The site on holo-[acyl-carrier-protein] synthase posed a mixed chemical problem: hydrophobic side chains lay among positively charged arginines on its helices, beside a loop with exposed backbone groups. A nanobody had to cover the oily surfaces while accommodating their polar neighbours. All structures and binding effects described here came from computation, not measurement.

Target sequence: MIVGFGIDIMSTERIKKAIDRFGDRFIKRIYTSREIELVSRRKNQYEVYAAYWAVKEATMKALGTGNRMGVYFKDIEILHEKSGKPYLRLYNWSKKHADKLGVKNVAVSMSHLEDIVVGSVIFED

Starting nanobody: QLQLVESGGGLVQAGGSMRLSCAASRNIDNFALGWHRQAPGKQRELVAKIFFPLPYYADSVKGRFTISRDNTKNTVYLQMNSLKVEDTAVYYCAAQEFFGQTEYWGQGTQVTVSS

The two are predicted to dock like this:
């Protein structure tokens, strides 16, 4: 049974401006060390950072954080299988709340068109 | 500890504008800041938040509300334009450290939009 669903969109240009202006102050507040390392190896770094932001926001929506501040960006980590397929690792409150929802499976998808990236997350028990 | 105090609420006619302020008891550089609201009989909902430096808005307020911050005054603002009767609620200022789990909440300020 689906117990959570979230979708979010992000502008690659908005992420680029934030990174160009604030650098590591922005990046290290949002992304994990493993995410930063992975992105450092990609051609389209701003697009990947924007996609990870969208997935993190989609995850917060899927957990139902609308009545909270929802600052769980580093507690939601995007990783990739050898195939390139994305998956999530959750920590702290996000992990505890996913466990309360009975989450056993997570589907993650990302896509882009021009400046816009989309991220989606489905939690299944 | 962080204390948050909202001000600027009151009565306003539909179509009007209002600016809410939230004063923080100390430096807010390491905090995400936001505004939530709770209408009678409804659950509290996110209105706007700002994760250094990116703002995020609920769909119901996009294009009408603007969140901003003044770090020199340790203050966060919500500019509300084109107000509708359904915007009537108690508005709460909220904060969370980027690396912390604790949320800090103000006591709220009433906004009433009359037709």
């Amino acid at each position: 049974m689906i117990v959570g669903f979230g979708i979010d969109i992000m502008s690659t240009e908005r992420i680029k401006k934030a990174i160009d202006r604030f650098g590591d102050r922005f990046i290290k507040r949002i992304y994990t060390s493993r995410e930063i390392e992975l992105v450092s190896r990609r051609k389209n770094q701003y697009e990947v950072y924007a996609a990870y932001w969208a997935v993190k926001e989609a995850t917060m929506k899927a957990l139902g954080t609308g009545n909270r501040m929802g600052v769980y960006f580093k507690d939601i980590e995007i990783l990739h299988e050898k195939s390139g397929k994305p998956y999530l690792r959750l920590y702290n409150w996000s992990k505890k709340h996913a466990d309360k929802l009975g989450v056993k499976n997570v589907a993650v998808s990302m896509s882009h068109l021009e400046d816009i990236v989309v991220g989606s997350v489905i939690f299944e028990d | 500890q962080l204390q948050l105090v909202e001000s600027g609420g009151g009565l306003v006619q539909a179509g009007g504008s209002m600016r809410l302020s939230c004063a923080a008891s100390r430096n807010i550089d390491n905090f995400a800041l936001g505004w939530h609201r709770q209408a009678p009989g409804k659950q509290r909902e996110l209105v706007a938040k700002i994760f250094f430096p990116l703002p995020y808005y609920a769909d119901s307020v996009k294009g009408r509300f603007t969140i901003s911050r003044d770090n020199t005054k340790n203050t966060v603002y919500l500019q509300m334009n084109s107000l509708k009767v359904e915007d009537t609620a108690v508005y709460y200022c909220a904060a969370q450290e980027f690396f912390g789990q604790t949320e800090y909440w103000g006591q709220g300020t009433q906004v009433t939009v009359s037709s």

Residues are numbered sequentially along each chain, not by an antibody scheme. Initially, the binder's CDR2 covered target F22, F26 and W53, while CDR3 and the framework met the target loop around M69. Each candidate was built on, and compared with, the best design so far, called the working design.

## Candidate 1

Once P53D and F99R were introduced, the nanobody became a tighter predicted binder, and both were kept. In CDR2, proline had rested against target A18, F22 and F26; aspartate retained F22 and formed a salt bridge with R21. In CDR3, arginine gave up phenylalanine's contacts with target R29 and K74. The new charge pair plausibly helped, although neither substitution was tested alone.

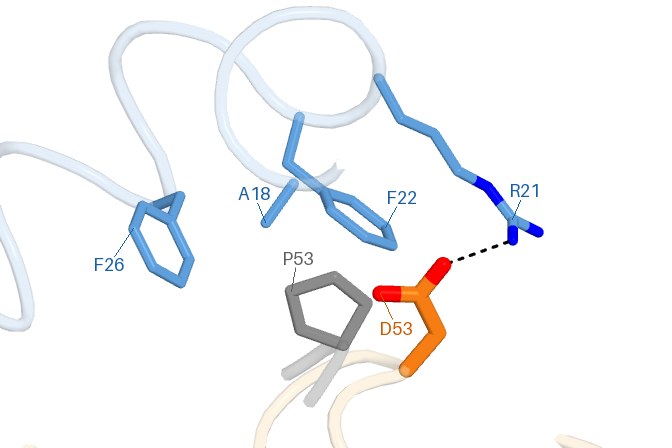
P53D beside target A18, R21, F22 and F26, with the old side chain gray, the new orange and target residues blue. The close-ups each come from a single predicted structure, whose polar contacts are dashed; the description keeps to bonds found in a majority of the models.

## Candidate 2

In predicted binding, D29L and E103Y made the candidate far inferior to the working design. Binder D29, in CDR1, had hydrogen-bonded through its backbone to target R29, while E103, in CDR3, had paired with target R68 and bonded to the M69 backbone. No reliable pose emerged, so the loss of two acids near arginines was only a possible explanation.

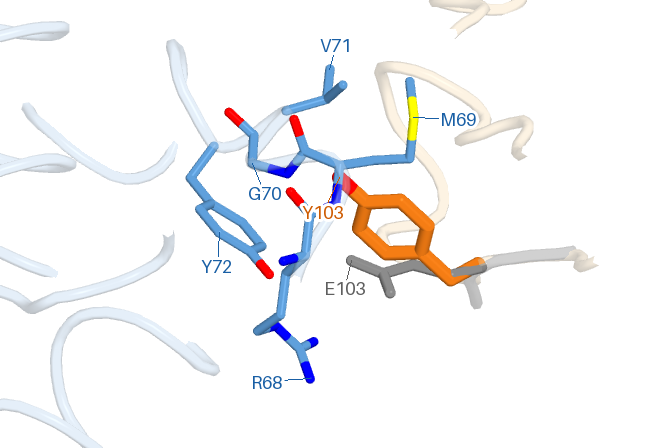
E103Y laid onto the earlier pose, beside target R68 to Y72.

## Candidate 3

The computed effect of F52M and Q96W on binding was unfavorable, and the pose changed. Binder residue 52 left target F22 and R25 for a patch including I30, W53 and M69. In CDR3, glutamine had hydrogen-bonded to the target V71 backbone, whereas tryptophan lay against A18, R21 and F22. The original arrangement apparently could not accommodate the pair.

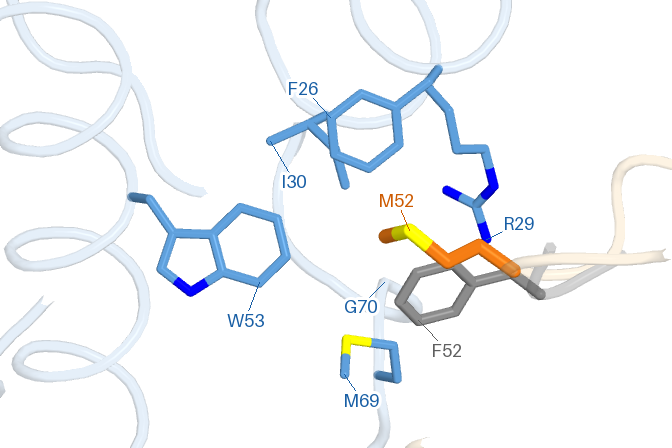
F52M, with the old binder laid onto the new pose, near target F26, I30, W53 and M69.

## Candidate 4

For N30D with F98L, predicted binding moved upward, and both entered the working design. In CDR1, aspartate turned a hydrogen bond with target R29 into a salt bridge. In CDR3, leucine kept phenylalanine's contact with target R29 but not K74. Charge pairing again offered a likely explanation, even though binder R99 now sat close to the similarly charged target R29.

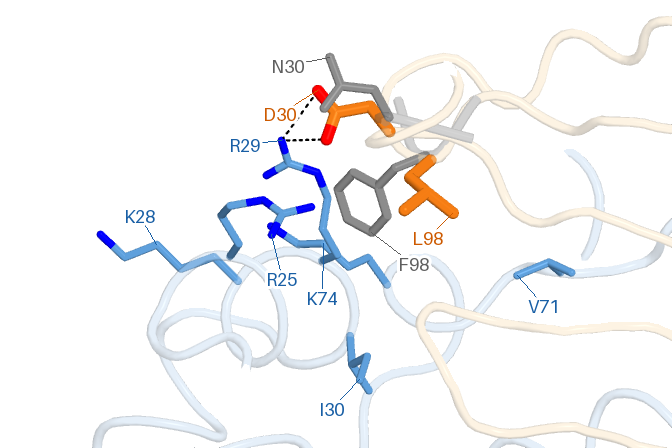
N30D and F98L near target R25, R29 and K74.

## Candidate 5

When Q96L and Q101G were applied, modelled binding weakened greatly. Leucine still touched target M69, but its side chain could not reproduce glutamine's hydrogen bonds to the G70 and V71 backbone. Glycine, also in CDR3, surrendered a contact with target Y72 and a hydrogen bond to D75. Both polar losses probably mattered.

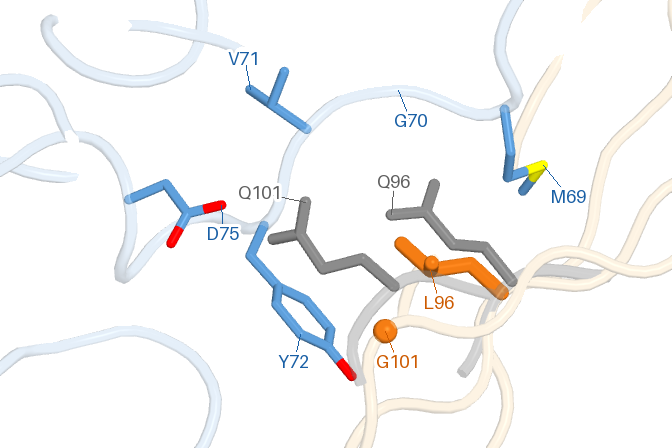
Q96L and Q101G beside target M69 to Y72 and D75.

## Candidate 6

With L33M and Q96L in place, predicted binding fell. CDR1 residue 33 only grazed target M69, before and after. Binder L96 lay against target M69 and Y72 without the backbone bonds, suggesting that hydrophobic contact was a poor replacement for them.

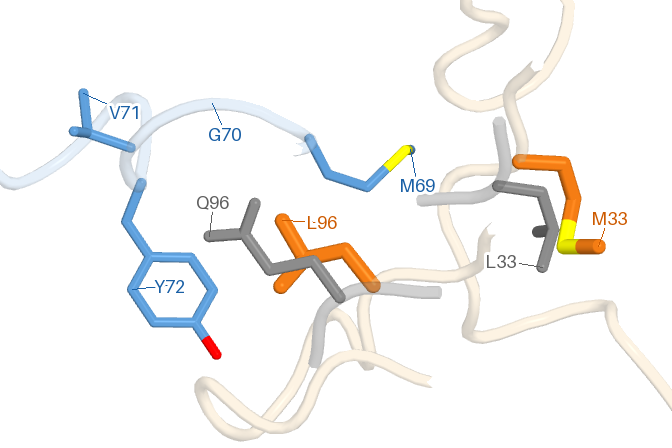
L33M and Q96L beside target M69 to Y72.

## Candidate 7

Once Q101G and E103Y were introduced, the nanobody became a weaker predicted binder. Glycine again abandoned target Y72 and D75. Tyrosine preserved the bond to the target M69 backbone but lost glutamate's contact with R68. Framework H36 and R44 also lost their bonds to the target loop, so the damage may have spread beyond CDR3.

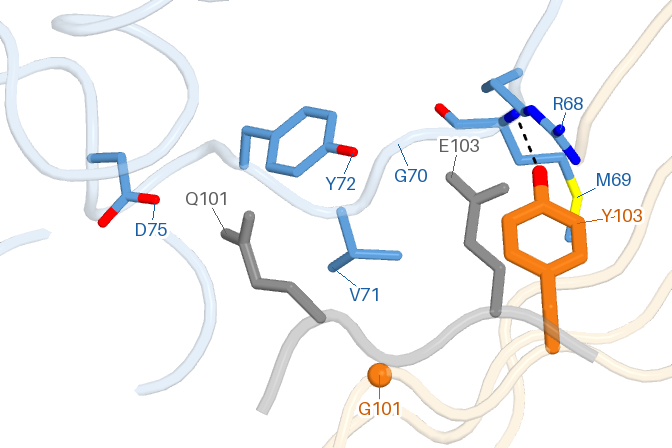
Q101G and E103Y near target R68, M69, Y72 and D75.

## Candidate 8

L33W and G34P left the candidate far below the working design in computed affinity. Both CDR1 positions had merely brushed target M69. Proline now pressed against it, tryptophan found no lasting partner, and binder R44 and Q96 lost bonds to target N67 and G70, respectively. Rigid proline or bulky tryptophan may have distorted the binder.

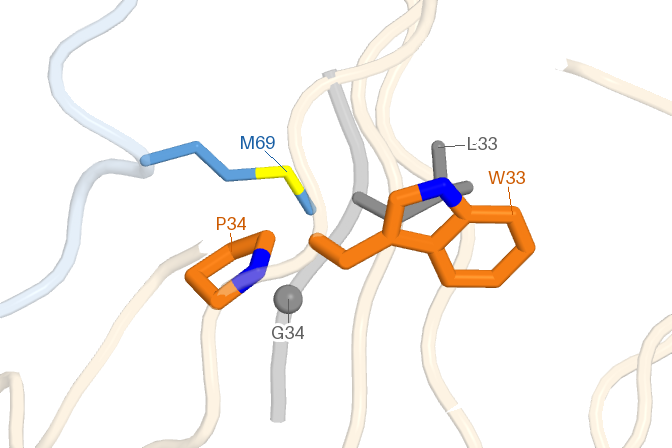
L33W and G34P beside target M69.

## Candidate 9

The predicted effect of D53G and R99I was strongly unfavorable. Glycine erased the salt bridge to target R21, while isoleucine left target R29 and scarcely reached R25. Binder D30 also lost its bridge to target R29. Any relief from separating two arginines was apparently outweighed.

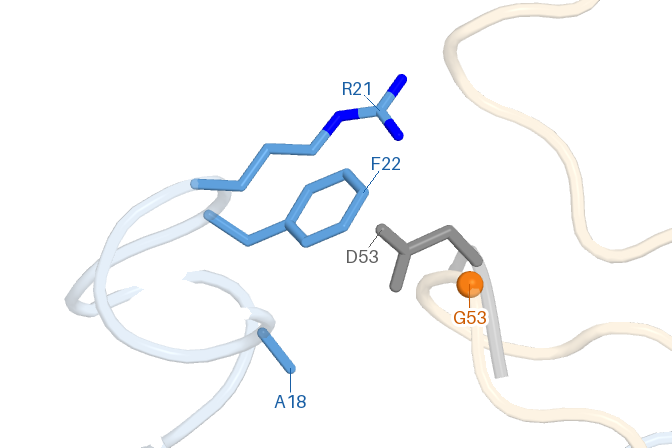
D53G near target A18, R21 and F22.

## Candidate 10

For Q96I with E103W, computed binding went sharply downward. Isoleucine retained contact with target M69 and V71, and tryptophan with M69 but not R68. Neither kept its predecessor's hydrogen bonding to the target backbone, implying that covering this loop was not enough.

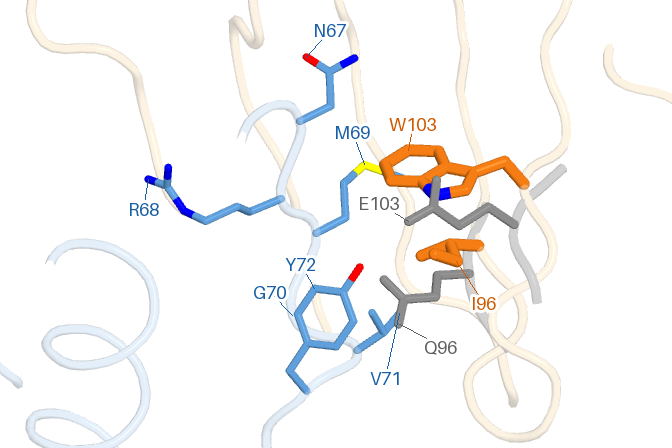
Q96I and E103W beside target N67 to Y72.

## Candidate 11

When A95Y and R99W were applied, binding was predicted to weaken markedly. In CDR3, tyrosine lost alanine's faint contact with target M69, and residue 99 moved from target R29 to F22 and R25. The bridge from binder D30 to target R29 disappeared, perhaps because the larger rings shifted the interface.

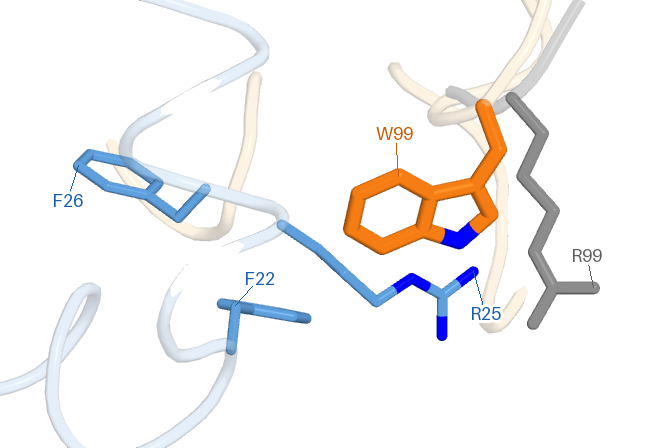
R99W, with the old binder laid onto the new pose, near target F22, R25 and F26.

## Candidate 12

With P55W and Q96A in place, modelled affinity dropped. In CDR2, tryptophan gained packing and a backbone hydrogen bond with target R14, where proline had made no stable contact. Alanine still reached target M69 but lost G70 and V71, which probably cost more than was gained.

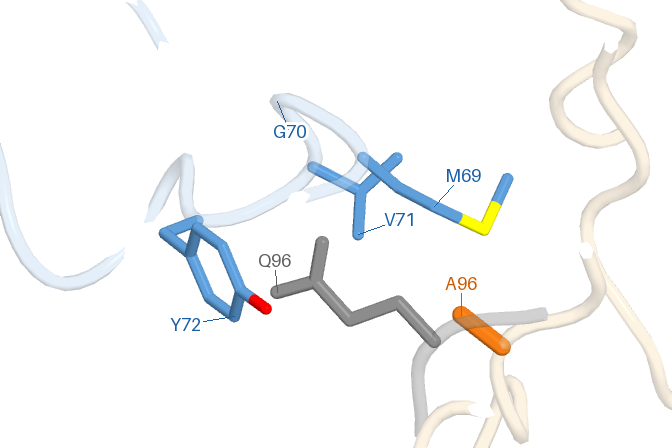
Q96A beside target M69 to Y72.

## Candidate 13

Once G34W and F52Y were introduced, the nanobody became a much weaker predicted binder. Tryptophan reached target M69 and G70, while tyrosine kept target F22, F26 and R29 but lost R25. Binder D30 and H36 lost polar links too. As with proline earlier, position 34 may have tolerated the loss of glycine poorly.

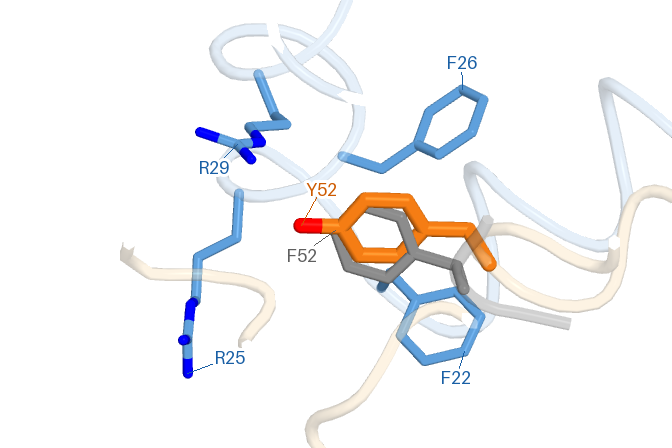
F52Y among target F22, R25, F26 and R29.

## Candidate 14

In predicted binding, F51V and G100T made the candidate superior to the working design, which it replaced. In CDR2, valine retained target W53, V71 and F73 while releasing F26, R29 and I30; binder F52 picked up target I30. CDR3 residue 100 had no persistent contact in either form. The smaller valine may have let its neighbour settle, but the contacts did not clearly explain the gain.

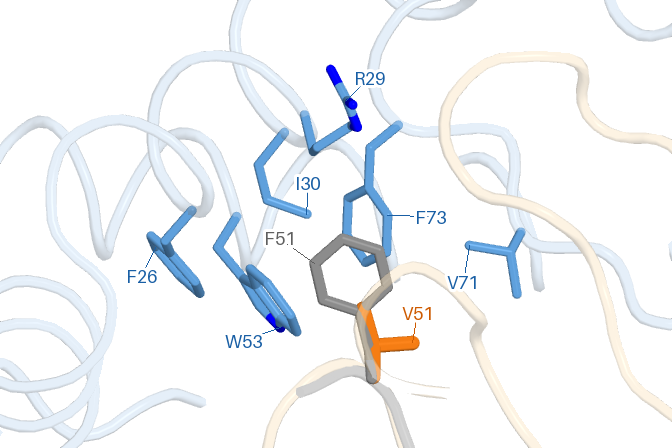
F51V among target F26, I30, W53, V71 and F73.

## Candidate 15

The computed effect of L54F and E103W was strongly unfavorable. In CDR2, phenylalanine added target M10, I15 and A18 to leucine's contacts. Tryptophan, however, lost target R68 and the M69 backbone bond, and framework H36 and R44 lost their loop bonds. Broader packing seemingly failed to compensate.

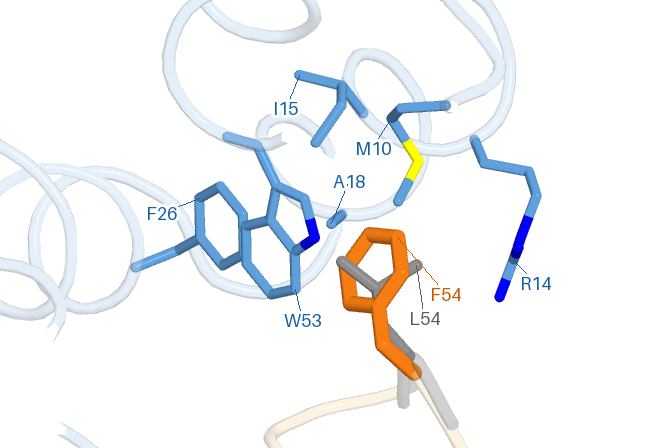
L54F near target M10, R14, I15, A18, F26 and W53.

## Candidate 16

For V51I with Q96K, predicted binding showed no clear movement, so neither was kept. Isoleucine held target W53 and F73 but lost V71. Lysine left target M69 yet preserved the V71 backbone bond. Unlike the earlier replacements at binder position 96, it offered a flexible hydrogen-bond donor, which may explain the tolerance.

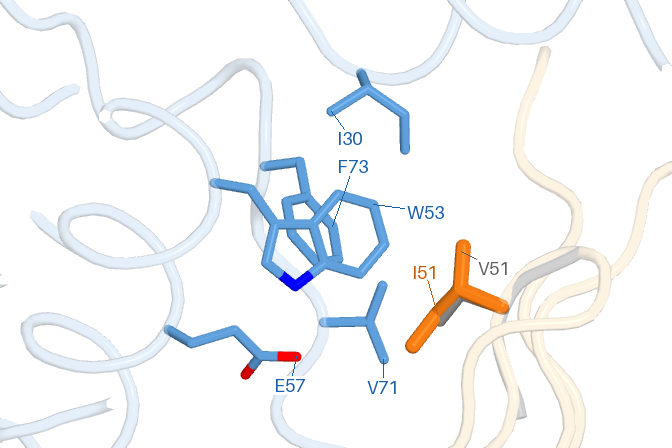
V51I near target W53, V71 and F73.

## Candidate 17

When L33R and Q96F were applied, expected binding weakened substantially. Arginine, like leucine, hardly reached target M69. Phenylalanine added contact with target Y72 but forfeited the V71 backbone bond, again suggesting that binder position 96 needed a suitable donor.

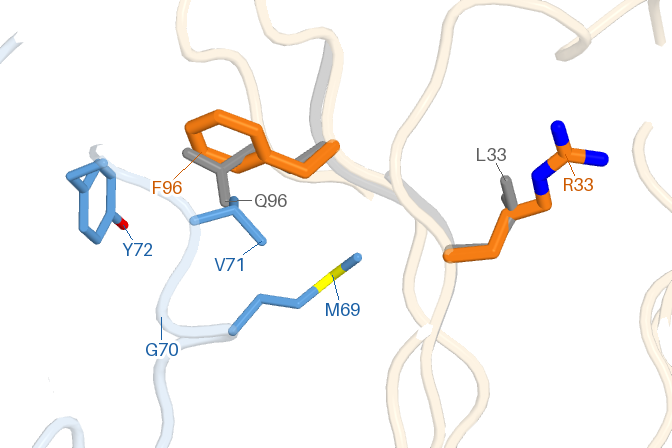
L33R and Q96F beside target M69 to Y72.

## Candidate 18

With K49L and A95L in place, computed binding declined. CDR2 residue 49 exchanged a salt bridge with target E57 for hydrophobic contact with V71, while binder residue 95 remained at the fringe of target M69. The lost charge pair was the likelier cause.

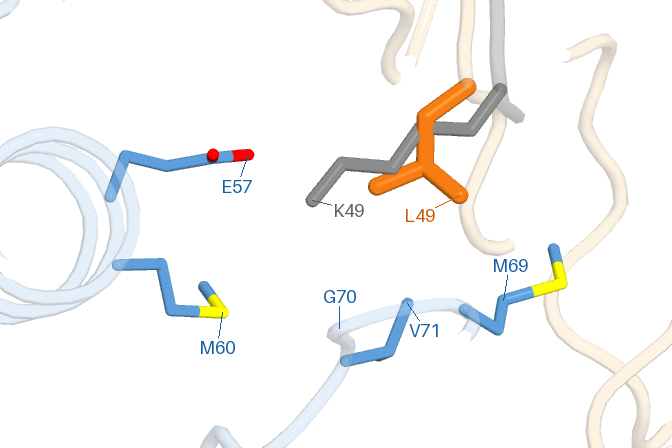
K49L near target E57, M69 and V71.

## The resulting design

Candidate 14 was the best overall, with far better predicted binding than the starting nanobody. It carried N30D, F51V, P53D, F98L, F99R and G100T.

Final sequence: QLQLVESGGGLVQAGGSMRLSCAASRNIDDFALGWHRQAPGKQRELVAKIVFDLPYYADSVKGRFTISRDNTKNTVYLQMNSLKVEDTAVYYCAAQELRTQTEYWGQGTQVTVSS

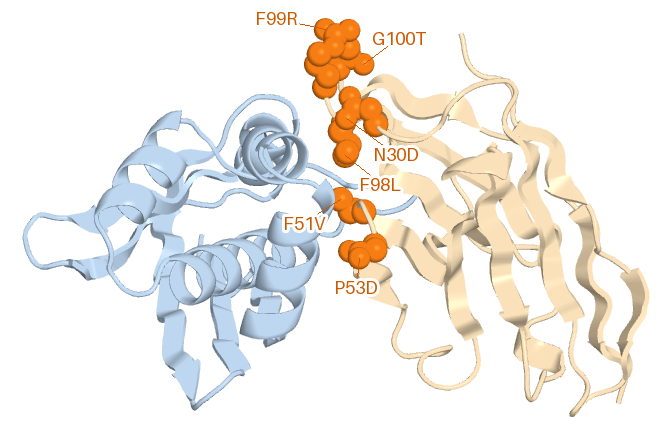
The final complex, with the target pale blue, the binder pale orange and side chains that differ from the start as orange spheres.

Because substitutions came in pairs, preferences at single positions remained inferences. On the helices, the predictions favored a hydrophobic centre bordered by complementary charges. Binder V51, F52 and L54 covered target F22, F26, W53 and F73. Around them, binder D30 paired with target R25 and R29, binder D53 with target R21, and binder K49 with target E57.

Along the target loop, the predictions favored polar side chains able to bond to its backbone: binder H36, R44, E103 and a flexible donor such as glutamine at 96, with Q101 nearby reaching target D75. They disfavored hydrophobic residues at binder position 96, aromatics at 103, replacement of G34, and trading these polar links for additional bulk.